Q: An arginine in one of the target's loops sits amid the binding site, with tyrosines and tryptophans nearby. The target is a DUF7684 domain-containing protein from Cytophagia, possibly just one domain of it: MKFLGTYLRTEREVYYASTKDQNWEKDLPIDNWLLVAIVDQEDEQLWEQVTEVCLNHHVTYICTLGKACEKLHDWFDESILIRRFNLGLPTDHENDFEYEPMTTWHNQFEEGFWFALNTAYDEYVDINKVICIDMTHEEHSELLSELLFKINEGGLPSD

The starting design is a 64-residue minibinder: MEKVNKDLLFKLSMAIEFLADQEPDDEEILDYVRENPEDFEGFTDEEIIYMVKKKIEFLAKALQ

Computed backbone of the complex, before any changes:
């Protein structure tokens, strides 16, 4: 897992991993972290694997980016609900069980990353780490590192 | 850049949601910020306007 830097405002440490690496999950945190998932294509087997790993690691907040971001967001929401049902937990929203991650999807890549650094929060759990998981065939670590630098200087995302 | 902790993010989130529900223009946003500066500590006027507008967009998507 590659360290990209720290966002100074929220003190969130930012890391990058690619699902092309066989041990991408090795150093994944077990609490106090937010997922930025970058996804361009539907891949049911990969999506099942990533979702299971992230939920087993108690992800606090999930932001999806890329061409298939809305579909992966829906996949996470369905998986969270099914998981709660299989564990015998309440599935109504009134209790909001603070162990359930929030999910958002972002059609604008830079806006979604800015949101993950600045806006995403949980009422009960601190978010200390942002883990960018690249589920594409591309390499986004340098792009994200440069974007983090721009945001640390006060830059807003462009449309 | 000023550091912002979880308690400030909570107050900010509540203020952004309140503003977004009213679909304000930039001037209305800034008037609210001036009247309630403690809710927006650590963020610039431009960032606050940006966050309100993105919250409006998000809420509109959630209604689909």
């Amino acid at each position: 897992m590659k360290f990209l830097g720290t966002y100074l405002r929220t003190e969130r440490e930012v890391y990058y991993a690619s699902t092309k690496d066989q041990n991408w999950e090795k150093d994944l945190p077990i609490d106090n972290w937010l997922l930025v998932a970058i996804v361009d294509q539907e891949d049911e087997q990969l999506w099942e694997q990533v979702t299971e790993v992230c939920l087993n690691h108690h992800v606090t907040y999930i932001c999806t980016l890329g061409k298939a971001c809305e579909k992966l967001h829906d996949w996470f929401d369905e998986s969270i609900l099914i998981r709660r049902f299989n564990l015998g937990l309440p599935t109504d929203h009134e209790n909001d069980f603070e162990y359930e991650p929030m999910t958002t999807w972002h059609n604008q890549f830079e806006e979604g990353f800015w949101f993950a650094l600045n806006t995403a929060y949980d009422e009960y759990v601190d978010i200390n780490k942002v883990i960018c998981i690249d589920m594409t065939h591309e390499e986004h670590s340098e792009l994200l590192s440069e974007l983090l630098f721009k945001i640390n200087e006060g830059g807003l995302p462009s449309d | 850049m000023e550091k912002v902790n979880k308690d400030l993010l909570f107050k900010l989130s509540m203020a952004i949601e309140f503003l977004a529900d009213q679909e304000p223009d930039d001037e209305e946003i800034l008037d609210y910020v001036r009247e309630n500066p403690e809710d927006f500590e650590g963020f610039t006027d431009e960032e606050i306007i940006y966050m309100v507008k993105k919250k409006i967009e998000f809420l509109a998507k959630a209604l689909q």

How does the binder meet that arginine?

A: Binder V4 and G42 hydrogen-bond to it, target R9, through their backbones, binder E47 forms a salt bridge with it, and M1 and F43 lie against it. All structures and binding effects here are computed, not measured.

Q: Binder K6, in the first helix, makes a salt bridge with target D126 and a hydrogen bond to the E123 backbone. What does K6L do?

A: It gives a predicted loss. Leucine only grazes target Y121, D122, E123 and D126, and probably suits this acidic loop poorly without a charged tip.

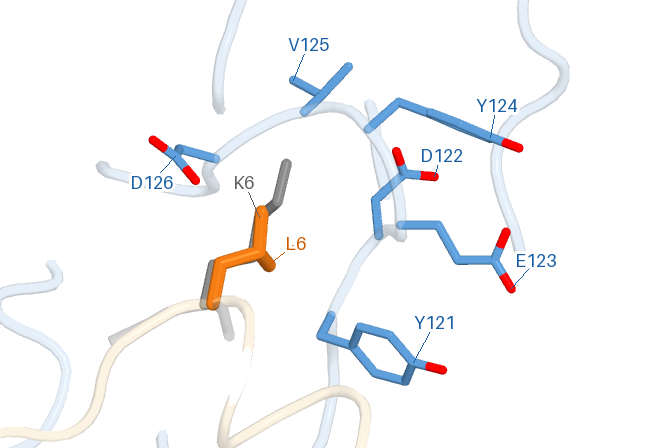
K6L beside target Y121 through D126, with the old side chain gray, the new one orange and target residues blue. In every panel, a dashed line is a polar contact in that particular model; some don't hold up in repeat predictions, and the text doesn't count them.

Q: And K6V, replacing the same lysine?

A: The predicted loss is large, and the binder has no reliable placement. Valine is also uncharged, and its short, branched side chain tends to fit helices less well.

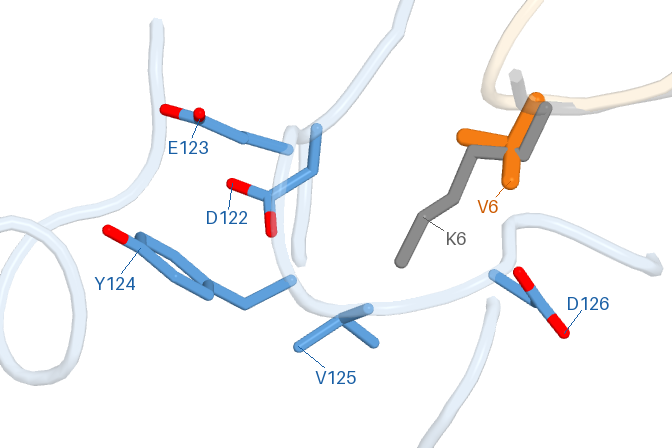
K6V beside target D122 through D126.

Q: Binder V4, in the opening loop, rests against target R9 and bonds to it backbone to backbone. What about V4L?

A: A large predicted loss follows, with no dependable binding arrangement. Valine favors an extended backbone, which may help hold that pairing.

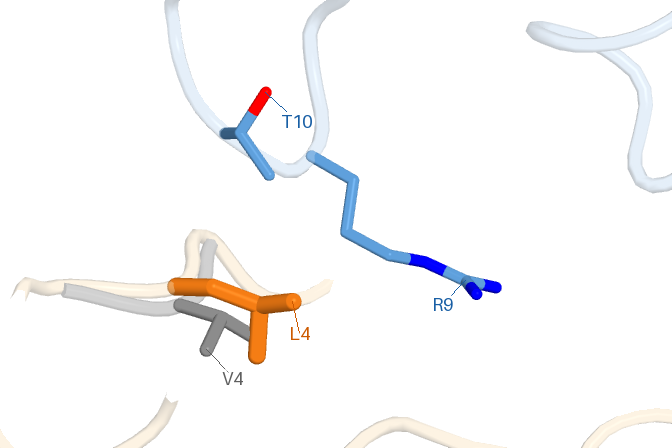
V4L with target R9 and T10.

Q: Binder E41 sits in a loop with no consistent target contact. How does E41K fare?

A: It brings a large predicted gain and becomes the current lead. Lysine makes no lasting contact either, and binder K61 leaves target W105, so contacts do not explain the result. Reversing the charge might help at a distance, since the target is acidic overall.

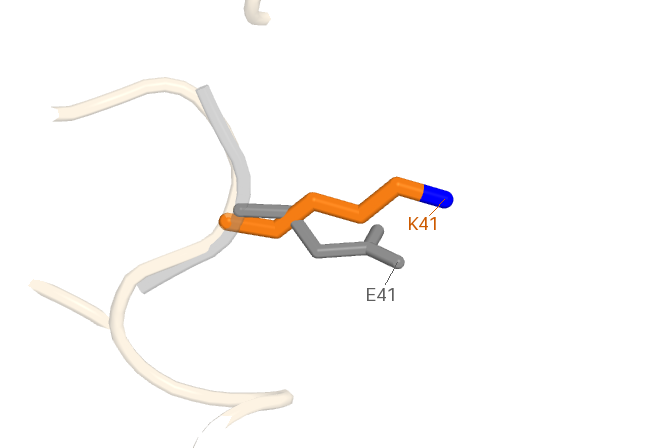
E41K, with no target residue close enough to draw.

Q: Next door, binder G42 hydrogen-bonds to target R9 through its backbone. What happens with G42Q?

A: This mutant shows a large predicted loss and cannot be placed with confidence. The loop may need a backbone shape that glycine adopts most easily.

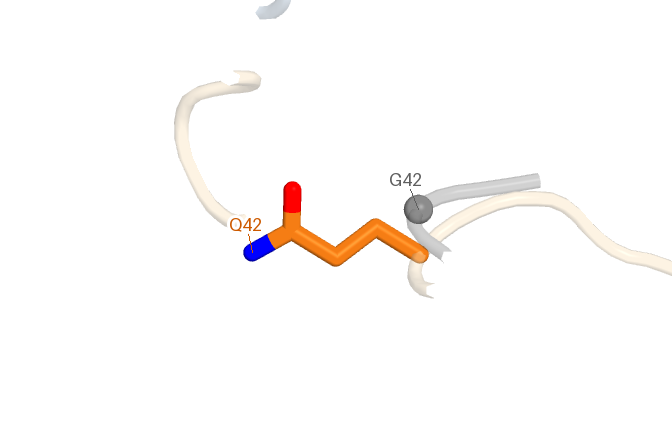
G42Q, with no target residue within drawing range.

Q: Binder M1 touches target Y7, R9 and N152, K6 meets E123 and D126, G42 bonds to R9, and F43 lies against R9 and N118. What of M1R/K6L/G42E/F43A?

A: Together they cause a large predicted loss, leaving the placement uncertain. Much of the arginine's surroundings changes at once, and no single substitution can be blamed.

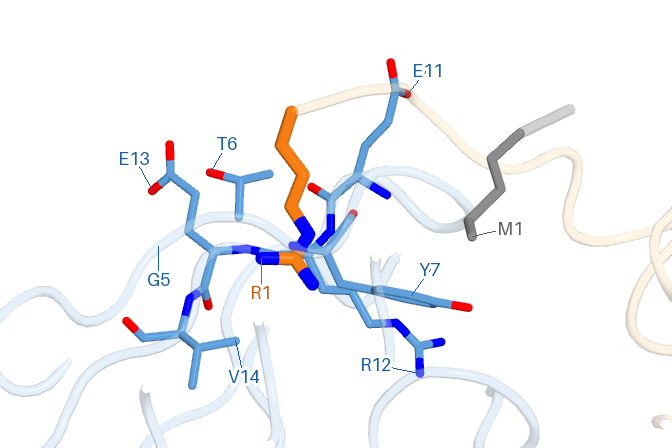
M1R, with the mutant overlaid on the earlier design's pose, near target Y7, E11 and R12.

Q: Binder K55, in the third helix, has no regular partner on the target. Does K55R matter?

A: Predicted binding is essentially unchanged, so the current lead keeps lysine. Binder K61 regains target W105, but the arginine itself finds no partner and preserves the charge, which probably explains the indifference.

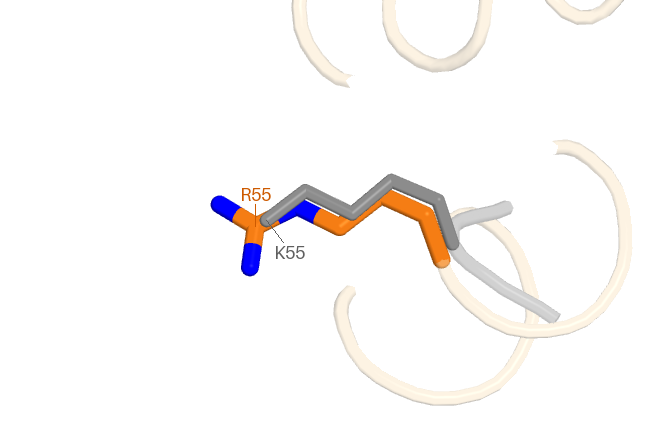
K55R, with no target residue near enough to show.

Q: Binder S13, in the first helix, lies against target Y121. What does S13H do?

A: The result is a large predicted loss. Histidine touches and hydrogen-bonds to Y121, and binder F10 reaches target E123, so the contacts do not account for it. The ring may be an awkward fit.

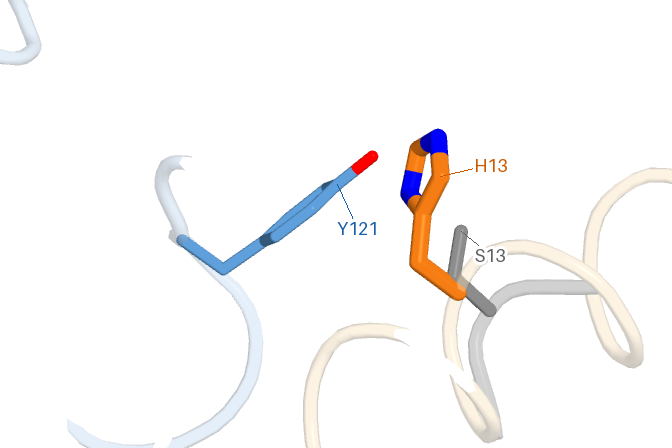
S13H with target Y121.

Q: Binder E47, in the third helix, pairs with target R9 and touches W114 and L156. How about E47Q?

A: It produces a large predicted loss, with no settled position on the target. Glutamine has nearly the same shape but no charge, suggesting that the salt bridge matters.

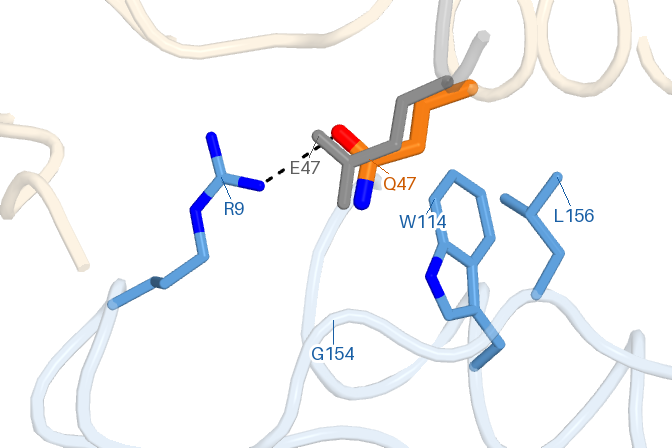
E47Q with target R9, W114 and L156.

Q: And E47Y, in place of that same glutamate?

A: Again the predicted loss is large and the placement unreliable. An aromatic ring apparently cannot stand in for the negative charge beside target R9.

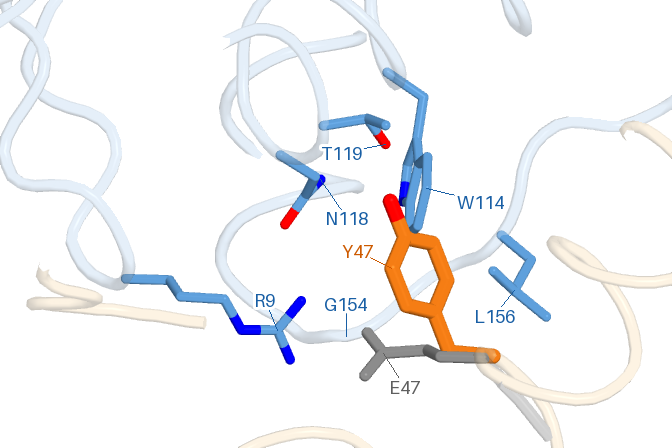
E47Y, overlaid on the earlier design's pose, with target R9, W114, N118 and L156.

Q: What does M1L do where the binder's methionine touches target Y7, R9 and N152?

A: It leads to a large predicted loss. Leucine keeps those neighbors, while binder F10 adds target E123 and K61 adds W105, so the contacts offer no explanation. Methionine's flexible, unbranched chain may simply fit better.

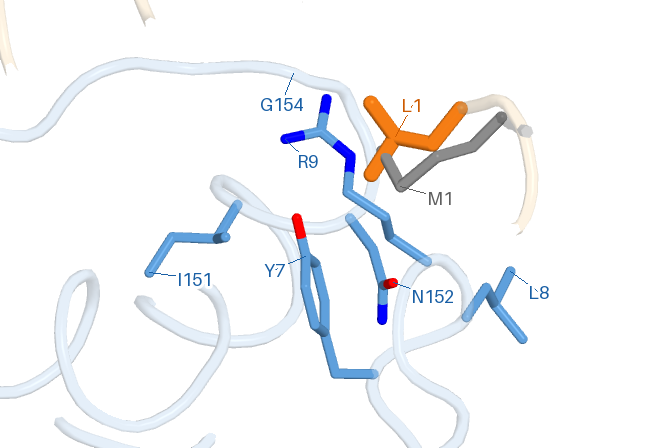
M1L with target Y7, R9 and N152.

Q: Back at binder S13, against target Y121, what about S13N?

A: That is a predicted gain, and it joins E41K in the current lead. Asparagine stays against Y121 and hydrogen-bonds to the target T119 backbone, which histidine does not, so a compact amide probably has the right reach. Binder F10 picks up target E123 and K61 picks up W105, while the salt bridges from K6 to target D126 and from K54 to target D159 disappear.

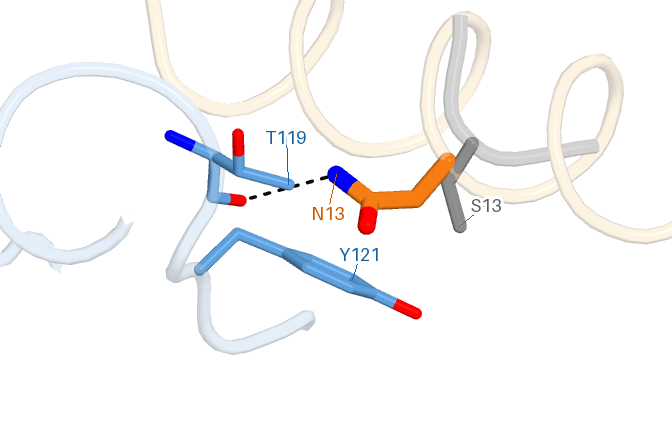
S13N with target T119 and Y121.

Q: How does G42N affect the binder glycine whose backbone bonds to target R9?

A: The mutant takes a predicted loss. Asparagine only brushes R9, and binder M1 comes away from target Y7, R9 and N152, although V4 gains target T10 and the K6 backbone bonds to target D126. As with glutamine, adding a side chain probably distorts the loop.

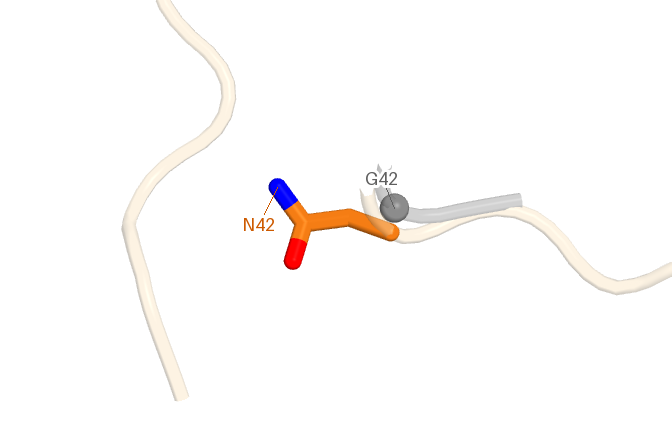
G42N, with no target residue close enough to appear.

Q: Binder E46, in the third helix, rests against target L156. What about E46K?

A: There is no real predicted change, and glutamate stays. Lysine also touches L156, and binder K54 forms a salt bridge with target E111. The contact at position 46 probably relies on the side chain's carbon stem, whatever its charge.

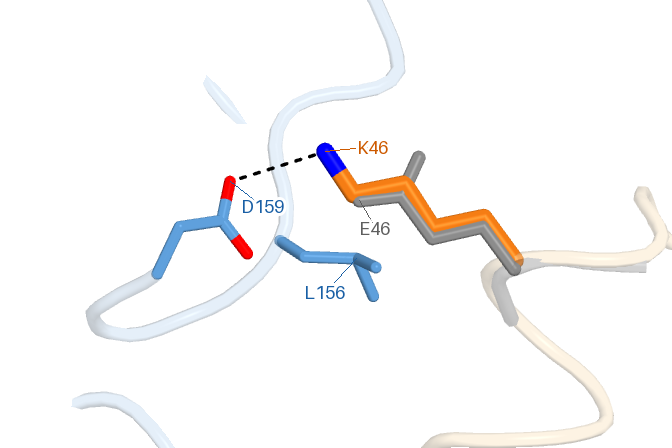
E46K with target L156 and D159.

Q: Binder F10, in the first helix, touches target Y121 and E123. What does F10Y do?

A: The prediction stays about level, so phenylalanine remains. Tyrosine meets the same residues, and its hydroxyl seems to add nothing.

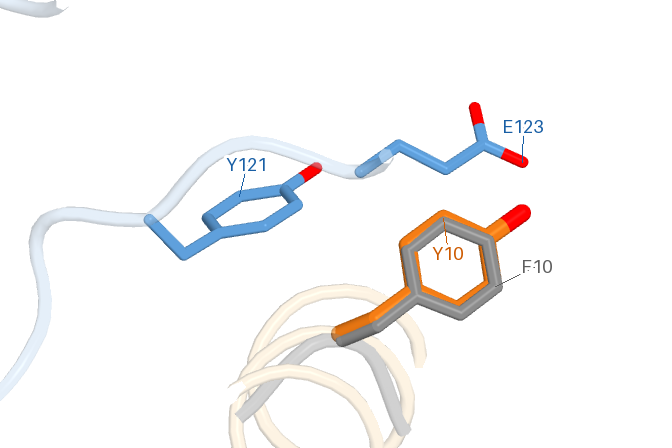
F10Y with target Y121 and E123.

Q: Binder M1, V4 and F43 surround target R9, while N13 meets T119 and Y121. How does M1W/V4L/N13L/F43W fare?

A: It suffers a large predicted loss, with no trustworthy placement. Bulkier side chains may crowd the arginine, and leucine cannot make asparagine's hydrogen bond. V4L alone already gives a large predicted loss, but the shares here cannot be separated.

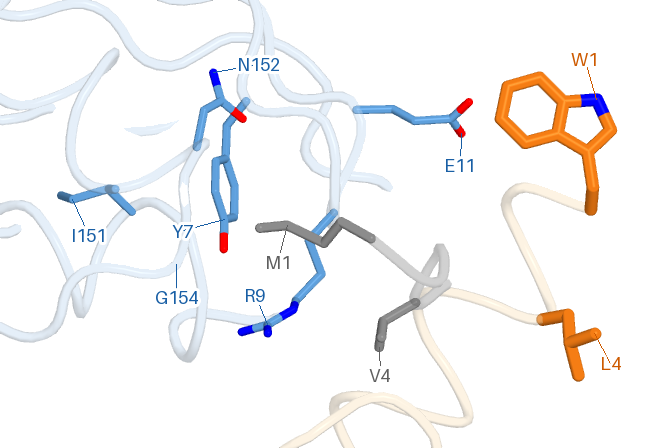
M1W and V4L, overlaid on the earlier design's pose, with target Y7, R9, E11 and N152.

Q: Binder M51 touches target W114, while binder L8, A15 and K55 have no stable target contacts. What about L8D/A15G/M51I/K55R?

A: The combination yields a predicted gain and becomes the current lead. Isoleucine keeps a hydrophobic contact with W114, and the other substituted residues still lack steady partners. Binder M1 adds target L8, and V4 adds target T10, hinting at a better-seated opening loop. No one substitution earns the credit, and K55R alone is neutral on an earlier lead.

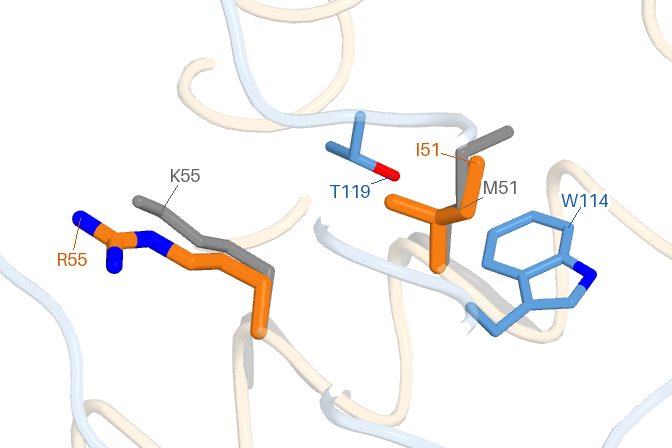
M51I and K55R with target W114 and T119.

Q: Which design is best overall?

A: This last one, carrying L8D/S13N/A15G/E41K/M51I/K55R, with a large predicted gain over the start and a confidently modelled interface: MEKVNKDDLFKLNMGIEFLADQEPDDEEILDYVRENPEDFKGFTDEEIIYIVKKRIEFLAKALQ

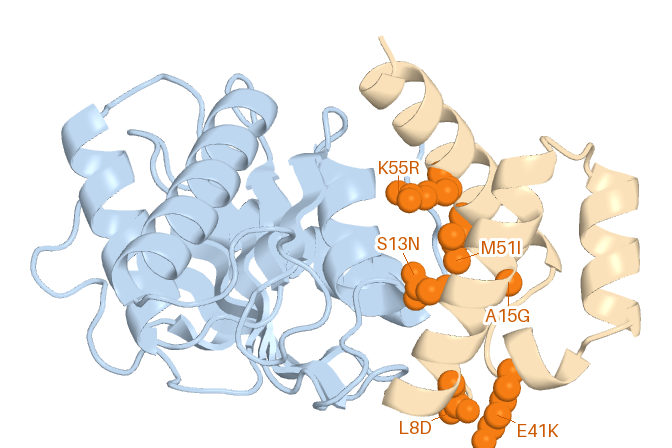
The final complex, with the target pale blue, the binder pale orange and side chains that differ from the start as orange spheres.

Q: What does this target want from a binder?

A: The predictions favor a close fit around target R9: a negative charge at binder position 47, glycine at 42, valine at 4 and methionine at 1. F43 also lies there and K3 pairs with target E11, though neither is varied alone.

Along the target loop from T119 to D126, they favor lysine at binder position 6, an aromatic ring at 10 and asparagine at 13, with binder L9 also against target Y121. In the final model, the third helix sets Y50 and I51 against target W114, K54 against Q108 and E111, and F58 against W105. Position 46 accepts either charge, while lysine is preferred to glutamate at 41 even without direct contact.

They disfavor removing the charge at binder position 47, adding a side chain at 42, leucine at 1 or 4, leucine or valine at 6, and histidine at 13. An extra hydrogen bond or a similar-looking side chain does not guarantee better predicted binding.